The target is an addiction module antidote protein from an unclassified Bifidobacterium, possibly a single domain of it: METAMKKPAPTNETFSEFNVSDYLNTKEDAENYLKEVIAEADGIEDEDEATSMIVAALGEVAKAQKKMTSIADRANVGRSSLYKSLKKGANPSFRTVYSALRELFGGASPLLPRQVA

The starting design is a 65-residue minibinder: SLRRKKIRVLVKMQRYGMELDLLKKKLKDPKEFEKLAEKMADMSPEEFIRYSKEYVKRLKRELNQ

Modelled complex:
């Protein structure tokens, strides 16, 4: 069948794109989200899939906390490069990952055991 | 806690890339999100996918009748 435009039909529904970053407004929610993603990734056999989940989650958190520019500066990369490196399927350097954790949380706190709130 | 259960549902939604138009609408309603979080937070991947598909199918039936 030929390619056709795929667009939502306008109906009575109010509809917006799902953006997980809309739900990660506090550092606490962002940290908890990342910890839960890591816990789920720990159960995934495929290394690429597990890594991809964590990388994408870090990117979503960075966007939600509005830290993409400061992370790029700390990691000494361009903003466009950082954005691409924090997408599903990317393979950022550890320097990039650690820079993100430091800007977002002051350290590697999402990698630590979960704390009782 | 309910807050953690909500986070777990968000992780599942992000991971499985589900067709989410109706489910997104329900997630915007705080009472519905709480109900879904209580039900879905601890589901296995297979349970989550199956339940979500059946839930969306049921919503479509209810809205289109």
């Amino acid at each position: 069948m030929e390619t056709a435009m795929k667009k939502p039909a306008p109906t009575n529904e109010t509809f917006s794109e799902f953006n997980v970053s809309d739900y990660l407004n506090t550092k606490e929610d962002a940290e908890n989200y990342l910890k839960e993603v890591i816990a789920e990734a720990d159960g995934i056999e495929d290394e690429d899939e597990a890594t991809s989940m964590i990388v994408a989650a870090l990117g979503e958190v960075a966007k939600a906390q509005k830290k993409m520019t400061s992370i790029a500066d700390r990691a000494n990369v361009g903003r466009s490069s950082l954005y691409k490196s924090l997408k599903k399927g990317a393979n950022p350097s550890f320097r990039t990952v650690y820079s993100a954790l430091r800007e977002l949380f002051g350290g590697a706190s999402p990698l630590l055991p979960r704390q009782v709130a | 806690s309910l807050r953690r259960k909500k986070i777990r549902v968000l992780v599942k939604m992000q991971r499985y890339g589900m067709e989410l138009d109706l489910l997104k609408k329900k997630l915007k309603d705080p009472k519905e999100f709480e109900k879904l979080a209580e039900k879905m937070a601890d589901m296995s991947p297979e349970e989550f996918i199956r339940y979500s598909k059946e839930y969306v199918k049921r919503l479509k039936r209810e809205l289109n009748q």

The site on the target combines a helical face, with hydrophobic Val20, Tyr23, Tyr33, Val37 and Met53 and acidic Asp29, Glu36, Glu40 and Glu49, and a loop carrying Phe15 to Phe18. The binder meets it mainly through helix 1. All structures and binding effects here are computed estimates that experiments would have to confirm.

## Mutant 1

Binder Ile7 rests against target Asn32, Tyr33 and Glu36, and binder Val11 against Tyr33, Glu36 and Val37. Consider p.Ile7Val with p.Val11Glu, which is predicted to worsen binding. No reliable pose emerges. Glutamate probably suits this hydrophobic, acid-rimmed patch poorly, though the shorter side chain at 7 may contribute. The starting design stays.

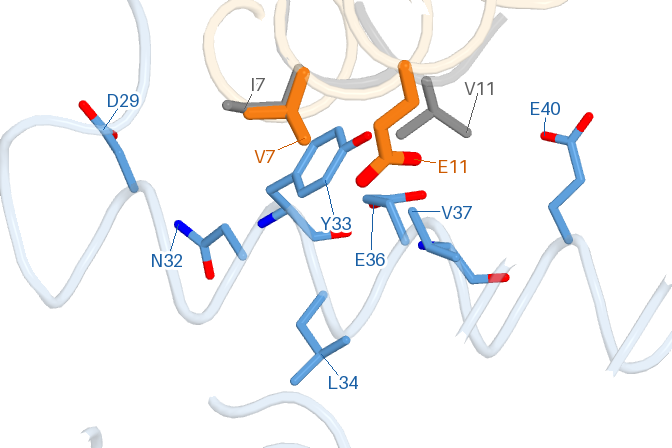
p.Val11Glu and p.Ile7Val overlaid on the earlier pose near target Tyr33, Glu36 and Val37, with old side chains gray, new ones orange and target residues blue. In every panel, a dashed line is a polar contact in that particular model; some don't hold up in repeat predictions, and the text doesn't count them.

## Mutant 2

Binder Met13 lies against target Phe18. When you put p.Met13Leu into the binder, predicted affinity holds. Leucine keeps that contact, suggesting either aliphatic side chain serves, although binder Gln14 loses target Val20. The mutation is not kept.

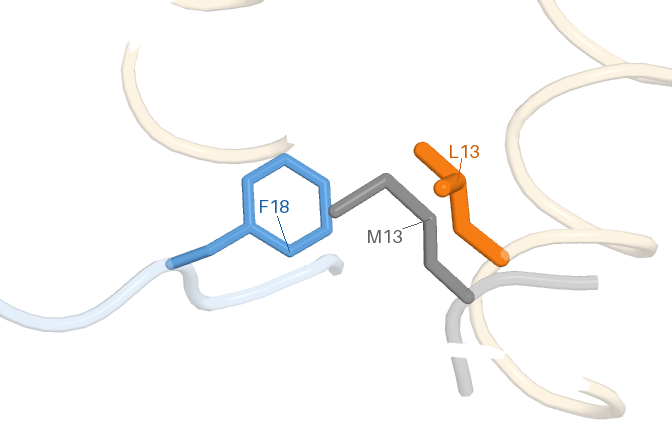
p.Met13Leu beside target Phe18.

## Mutant 3

Binder Arg4 touches target Arg114, bringing like charges together. Introduced into the binder, p.Arg4Lys gives a computed affinity that is conserved. Lysine only grazes target Val116 and Ala117, so the arginine pairing seems to matter little. The starting design stays.

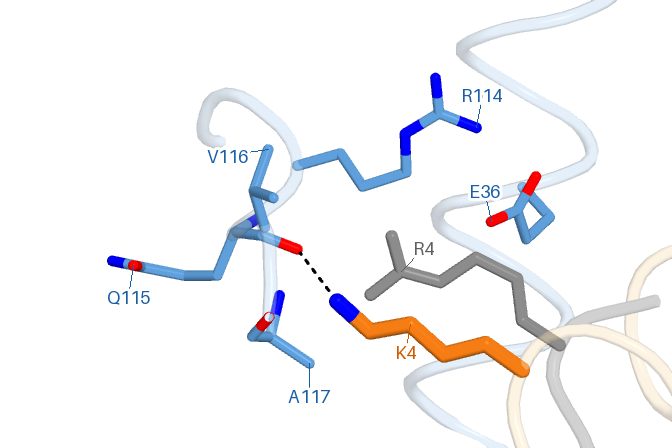
p.Arg4Lys near target Arg114, Val116 and Ala117.

## Mutant 4

In binder helix 2, Lys24 brushes target Glu17 and Phe18, while Lys25 has no lasting contact. Were the binder to take on p.Lys24Ala and p.Lys25Tyr, the expected result would be improved binding.

Neither new residue touches the target steadily, but the binder repositions. Its Lys12 gains a salt bridge to target Glu40, while its Arg15 loses one to Glu49. Any benefit appears indirect. This becomes the best design so far.

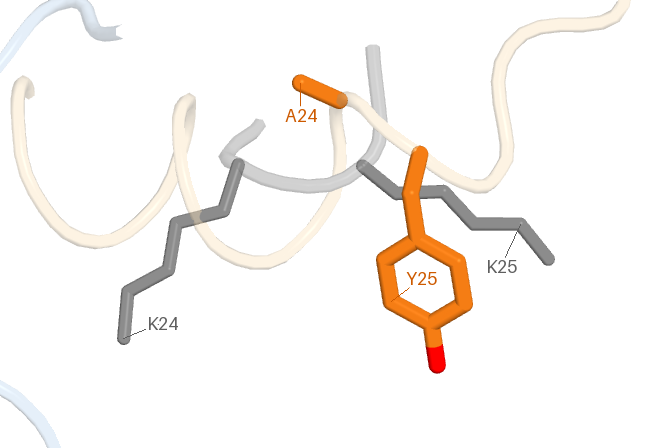
p.Lys24Ala and p.Lys25Tyr, with the old binder overlaid on the new pose.

## Mutant 5

Binder Leu10 sits against target Val20, Tyr23 and Tyr33, and binder Gln14 against Phe18 and Val20. After p.Leu10Phe and p.Gln14Phe, the binder is predicted to bind far more loosely. It finds no dependable pose, perhaps because rings one helical turn apart overfill this patch. Both mutations are dropped.

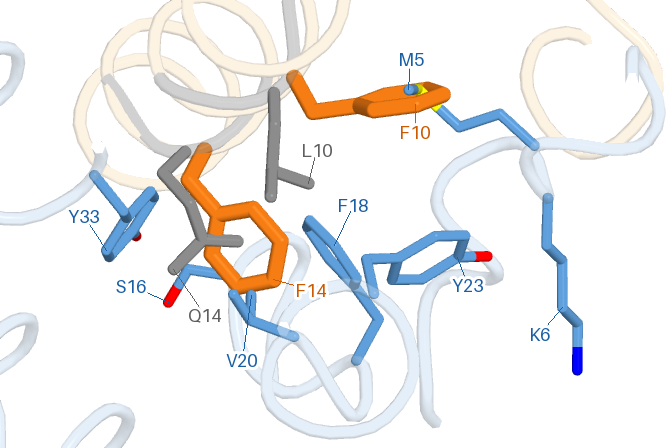
p.Leu10Phe and p.Gln14Phe overlaid on the earlier pose, near target Phe18, Val20, Tyr23 and Tyr33.

## Mutant 6

Binder Glu19, in a loop, touches the like-charged target Glu49. Binder Asp21 contacts target Thr14, Phe15 and Lys88 and hydrogen-bonds to Ser16 and the loop backbone. If we introduce p.Glu19Lys and p.Asp21Ile, the prediction is much looser binding, with no trustworthy pose. Isoleucine cannot make those hydrogen bonds, which may outweigh any charge relief at 19. Neither is kept.

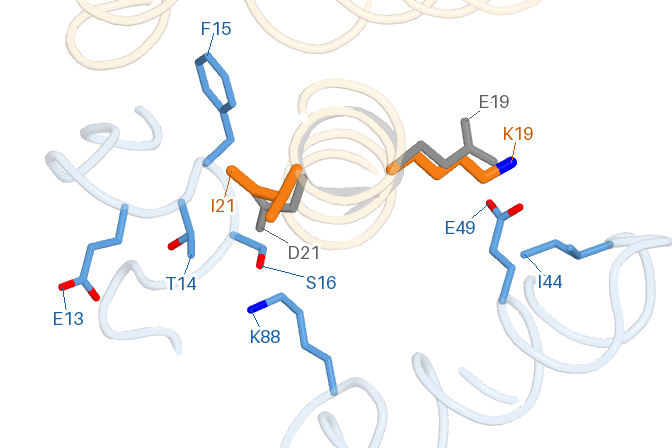
p.Asp21Ile and p.Glu19Lys overlaid on the earlier pose, near target Phe15, Ser16 and Glu49.

## Mutant 7

Binder Leu20, at the start of helix 2, leans on target Phe15. Consider p.Leu20Pro, which is predicted to improve binding.

The pose moves: proline now meets target Phe18, and binder Arg3 hydrogen-bonds to target Thr26. Proline fits well at the beginning of a helix and plausibly stiffens this corner while offering its ring to the phenylalanine. This is now the best design so far.

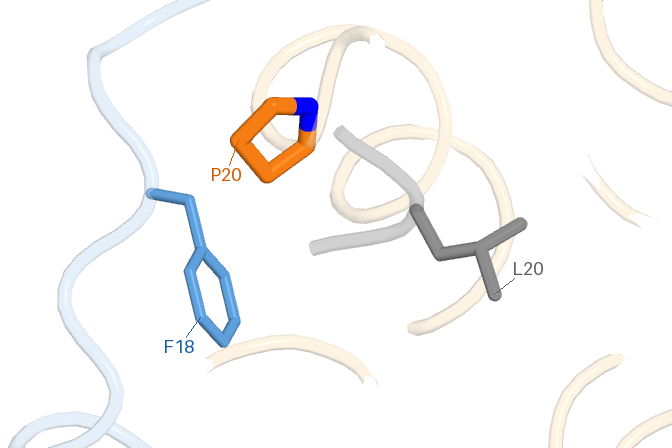
p.Leu20Pro beside target Phe18, with the old binder overlaid on the new pose.

## Mutant 8

Binder Met13 touches target Phe18, while binder Asp21 contacts Ser16 and Glu17 and hydrogen-bonds to the Phe18 backbone. When you put in p.Met13Tyr and p.Asp21Glu, computed affinity falls sharply.

Tyrosine still reaches target Phe18, but glutamate touches only Phe15 and loses the hydrogen bond. Binder Leu10 and Pro20 also leave Phe18. Extra length at 21 is a plausible cause, though tyrosine's bulk could contribute. Both are discarded.

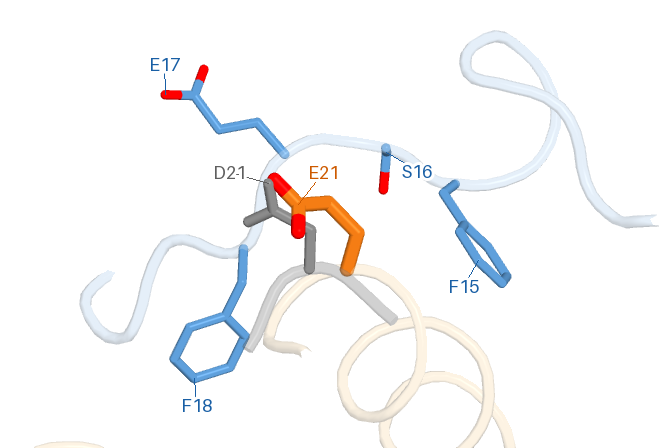
p.Asp21Glu beside target Phe15, Ser16, Glu17 and Phe18.

## Mutant 9

Binder Ile7 contacts target Asp29, Asn32, Tyr33 and Glu36. Binder Gln14 touches target Val20, Lys28 hydrogen-bonds to target Ser16, and Leu63 meets target Phe15. Together, p.Ile7Leu, p.Gln14Val, p.Lys28Val and p.Leu63Val give a modelled affinity that is severely compromised.

The binder shifts. Leu7 retains only target Asn32 and Tyr33, Val14 makes glancing contact, and Val28 and Val63 lose touch. Thinner packing at several positions probably adds up. None is kept.

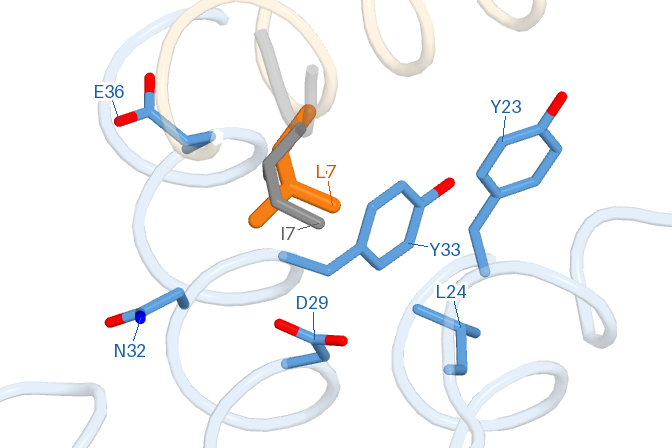
p.Ile7Leu near target Asp29, Asn32, Tyr33 and Glu36.

## Mutant 10

Binder Ile7 again starts against target Asp29, Asn32, Tyr33 and Glu36, and binder Gln14 against Val20. Were the binder to take on p.Ile7Asn and p.Gln14Phe, the predicted result would be a large loss of binding.

In a displaced pose, Asn7 keeps only target Glu36. Phe14 holds Val20 and adds target Ala56, Ala57, Glu60 and a backbone hydrogen bond to Lys88. These additions apparently cannot offset the changed seating or the lost hydrophobic cover on Tyr33. Both are dropped.

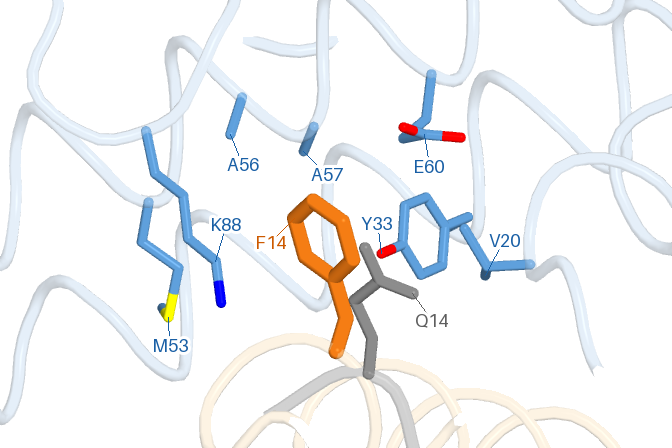
p.Gln14Phe among target Val20, Ala56, Ala57, Glu60 and Lys88.

## Mutant 11

Binder Arg3 hydrogen-bonds to target Thr26 and pairs with Glu28 and Asp29. Binder Arg15 bridges target Glu40 and Glu49 and lies on Ile44 and Met53. Binder Asp21 holds the target's Phe18 backbone, and Tyr25 touches target Thr14 and Phe15. After p.Arg3His, p.Arg15Lys, p.Asp21Glu and p.Tyr25Lys, the binder is expected to bind much more loosely.

The pose changes. His3 trades salt bridges for hydrogen bonds to target Asp29 and Asn32, Lys15 keeps only Glu40, and Glu21 and Lys25 disengage. Both charge pairing and loop contact seem to suffer, with no single culprit. None is kept.

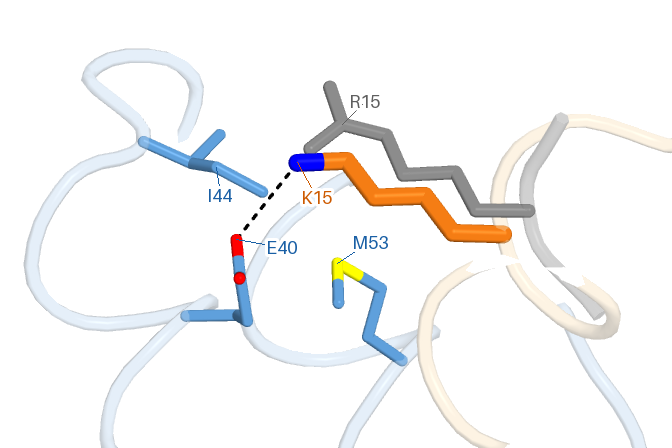
p.Arg15Lys near target Glu40, Ile44 and Met53, with the old binder overlaid on the new pose.

## Mutant 12

Binder Lys6 in helix 1 and Ile49 in helix 4 have no persistent target contact. If we introduce p.Lys6Gln and p.Ile49Val, the prediction is tighter binding.

Neither replacement engages the target. Binder Arg3 gives up target Thr26 and Glu28 for a hydrogen bond to the Tyr23 backbone, and binder Arg4 leaves target Arg114. These changes do not clearly explain the gain. This becomes the best design so far.

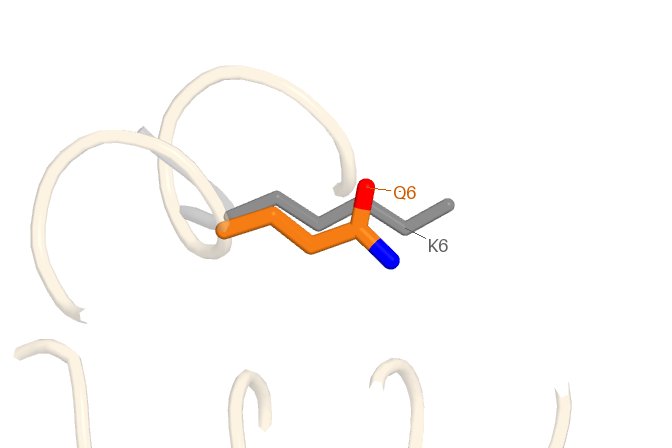
p.Lys6Gln, with no target residue close enough to draw.

## Mutant 13

Binder Met13 touches target Phe18, Asp21 bonds to that residue's backbone, Leu27 meets target Tyr23, and Tyr25 is currently free. Consider p.Met13Phe, p.Asp21Glu, p.Tyr25Glu and p.Leu27Lys, which are predicted to worsen binding greatly.

The binder moves, and none of the new residues holds a contact. Glutamate at 21 again lacks the backbone bond, but it has never been tested alone, so its share is uncertain. All are discarded.

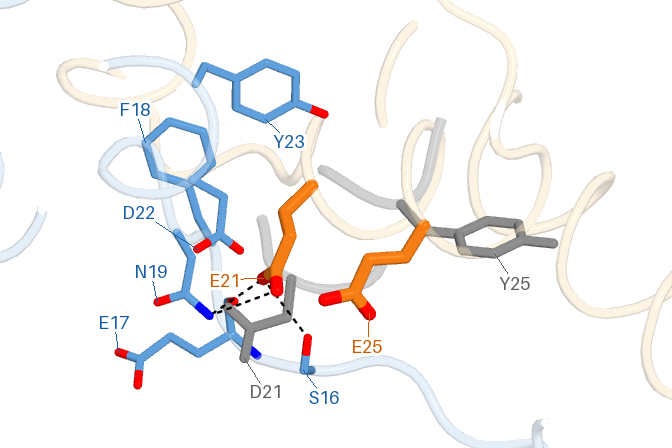
p.Asp21Glu and p.Tyr25Glu near target Ser16, Glu17 and Phe18, with the old binder overlaid on the new pose.

## Mutant 14

Binder Arg15 spans target Glu40, Glu49, Ile44 and Met53, and binder Ala24 touches Phe18. When you put in p.Arg15Val and p.Ala24Met, predicted affinity drops steeply.

Valine retains only target Met53, while methionine keeps Phe18 and adds Tyr23. The lost salt bridges are the likelier cause: arginine offers both a charged tip for the acids and a long stem for hydrophobic neighbors. Neither mutation is kept.

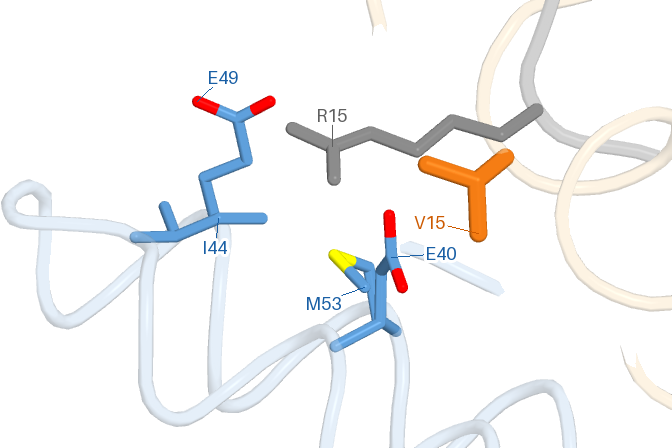
p.Arg15Val among target Glu40, Ile44, Glu49 and Met53.

## Mutant 15

Binder Phe33 in helix 3 skims target Tyr23, and Leu63 in helix 4 rests on target Phe15. Introduced together, p.Phe33Arg and p.Leu63Phe give a computed affinity that is compromised.

Arg33 makes no steady contact, and Phe63 turns to target Pro8 and Ala9. Binder Arg3 and Lys28 also lose hydrogen bonds. Weaker hydrophobic support around the site may be responsible. Both are dropped.

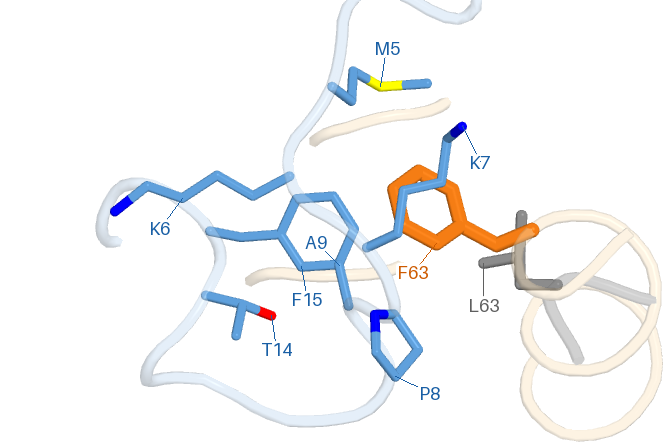
p.Leu63Phe near target Pro8, Ala9 and Phe15.

## Mutant 16

Binder Arg4 now touches target Asn32 and forms a salt bridge with Glu36, while binder Lys28 hydrogen-bonds to target Ser16. Were the binder to take on p.Arg4Lys and p.Lys28Glu, the modelled result would be little change in binding. Both positions lose their contacts, which suggests these are dispensable. The best design so far stays.

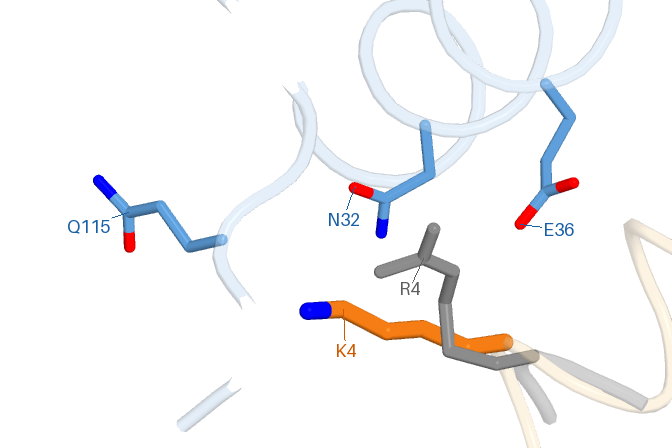
p.Arg4Lys near target Asn32, Glu36 and Gln115.

## Mutant 17

Binder Asp21 contacts target Ser16 and Glu17 and bonds to the Phe18 backbone. Binder Met18, Pro30 and Val56 have no stable contact. After p.Met18Leu, p.Asp21Asn, p.Pro30Glu and p.Val56Ile, the binder is predicted to bind tighter.

Of the new residues, only Asn21 engages the target, hydrogen-bonding to the backbone of Asn12 and Phe18 and touching Glu17. Binder Gln14 gains a hydrogen bond to target Tyr33. Asparagine keeps aspartate's length, adds a donor and removes a negative charge beside Glu17, which plausibly helps, although the other mutations may share the credit. All are kept.

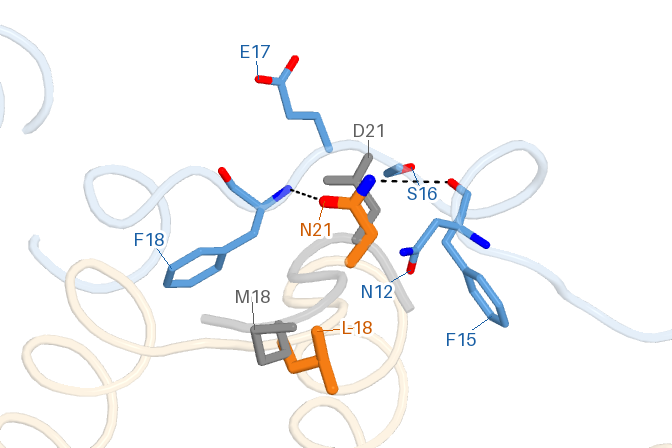
p.Asp21Asn and p.Met18Leu near target Asn12, Glu17 and Phe18.

## The resulting design

Mutant 17 is the best overall, with a confidently modelled interface and far better predicted binding than the start. It carries the mutations of mutants 4, 7, 12 and 17.

Final sequence: SLRRKQIRVLVKMQRYGLEPNLLAYKLKDEKEFEKLAEKMADMSPEEFVRYSKEYIKRLKRELNQ

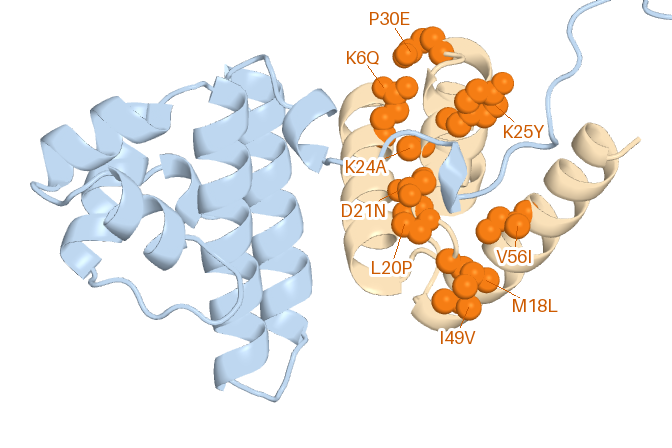
The final complex, with the target pale blue, the binder pale orange and side chains that differ from the start as orange spheres.

## What this target wants

The predictions favor a helix with aliphatic Ile7, Leu10 and Val11 covering target Val20, Tyr23, Tyr33 and Val37, and Gln14 hydrogen-bonding to Tyr33. Basic binder residues surround them: Arg3 pairs with target Asp29, Arg8 with Glu36, Lys12 with Glu40, and Arg15 with Glu40 and Glu49. Binder positions 4 and 28 appear tolerant.

At the target's loop, the predictions favor methionine or leucine at binder position 13, with Pro20 and Ala24, around target Phe18. Binder Leu22 and Tyr25 cover target Phe15, and position 21 suits a short polar side chain, probably asparagine, that bonds to the backbone.

They disfavor replacing Ile7 or Arg15, an acid at 11, aromatics at 10, 13 or 14, and glutamate or isoleucine at 21. These cautions all come from combined mutations, so each is an inference.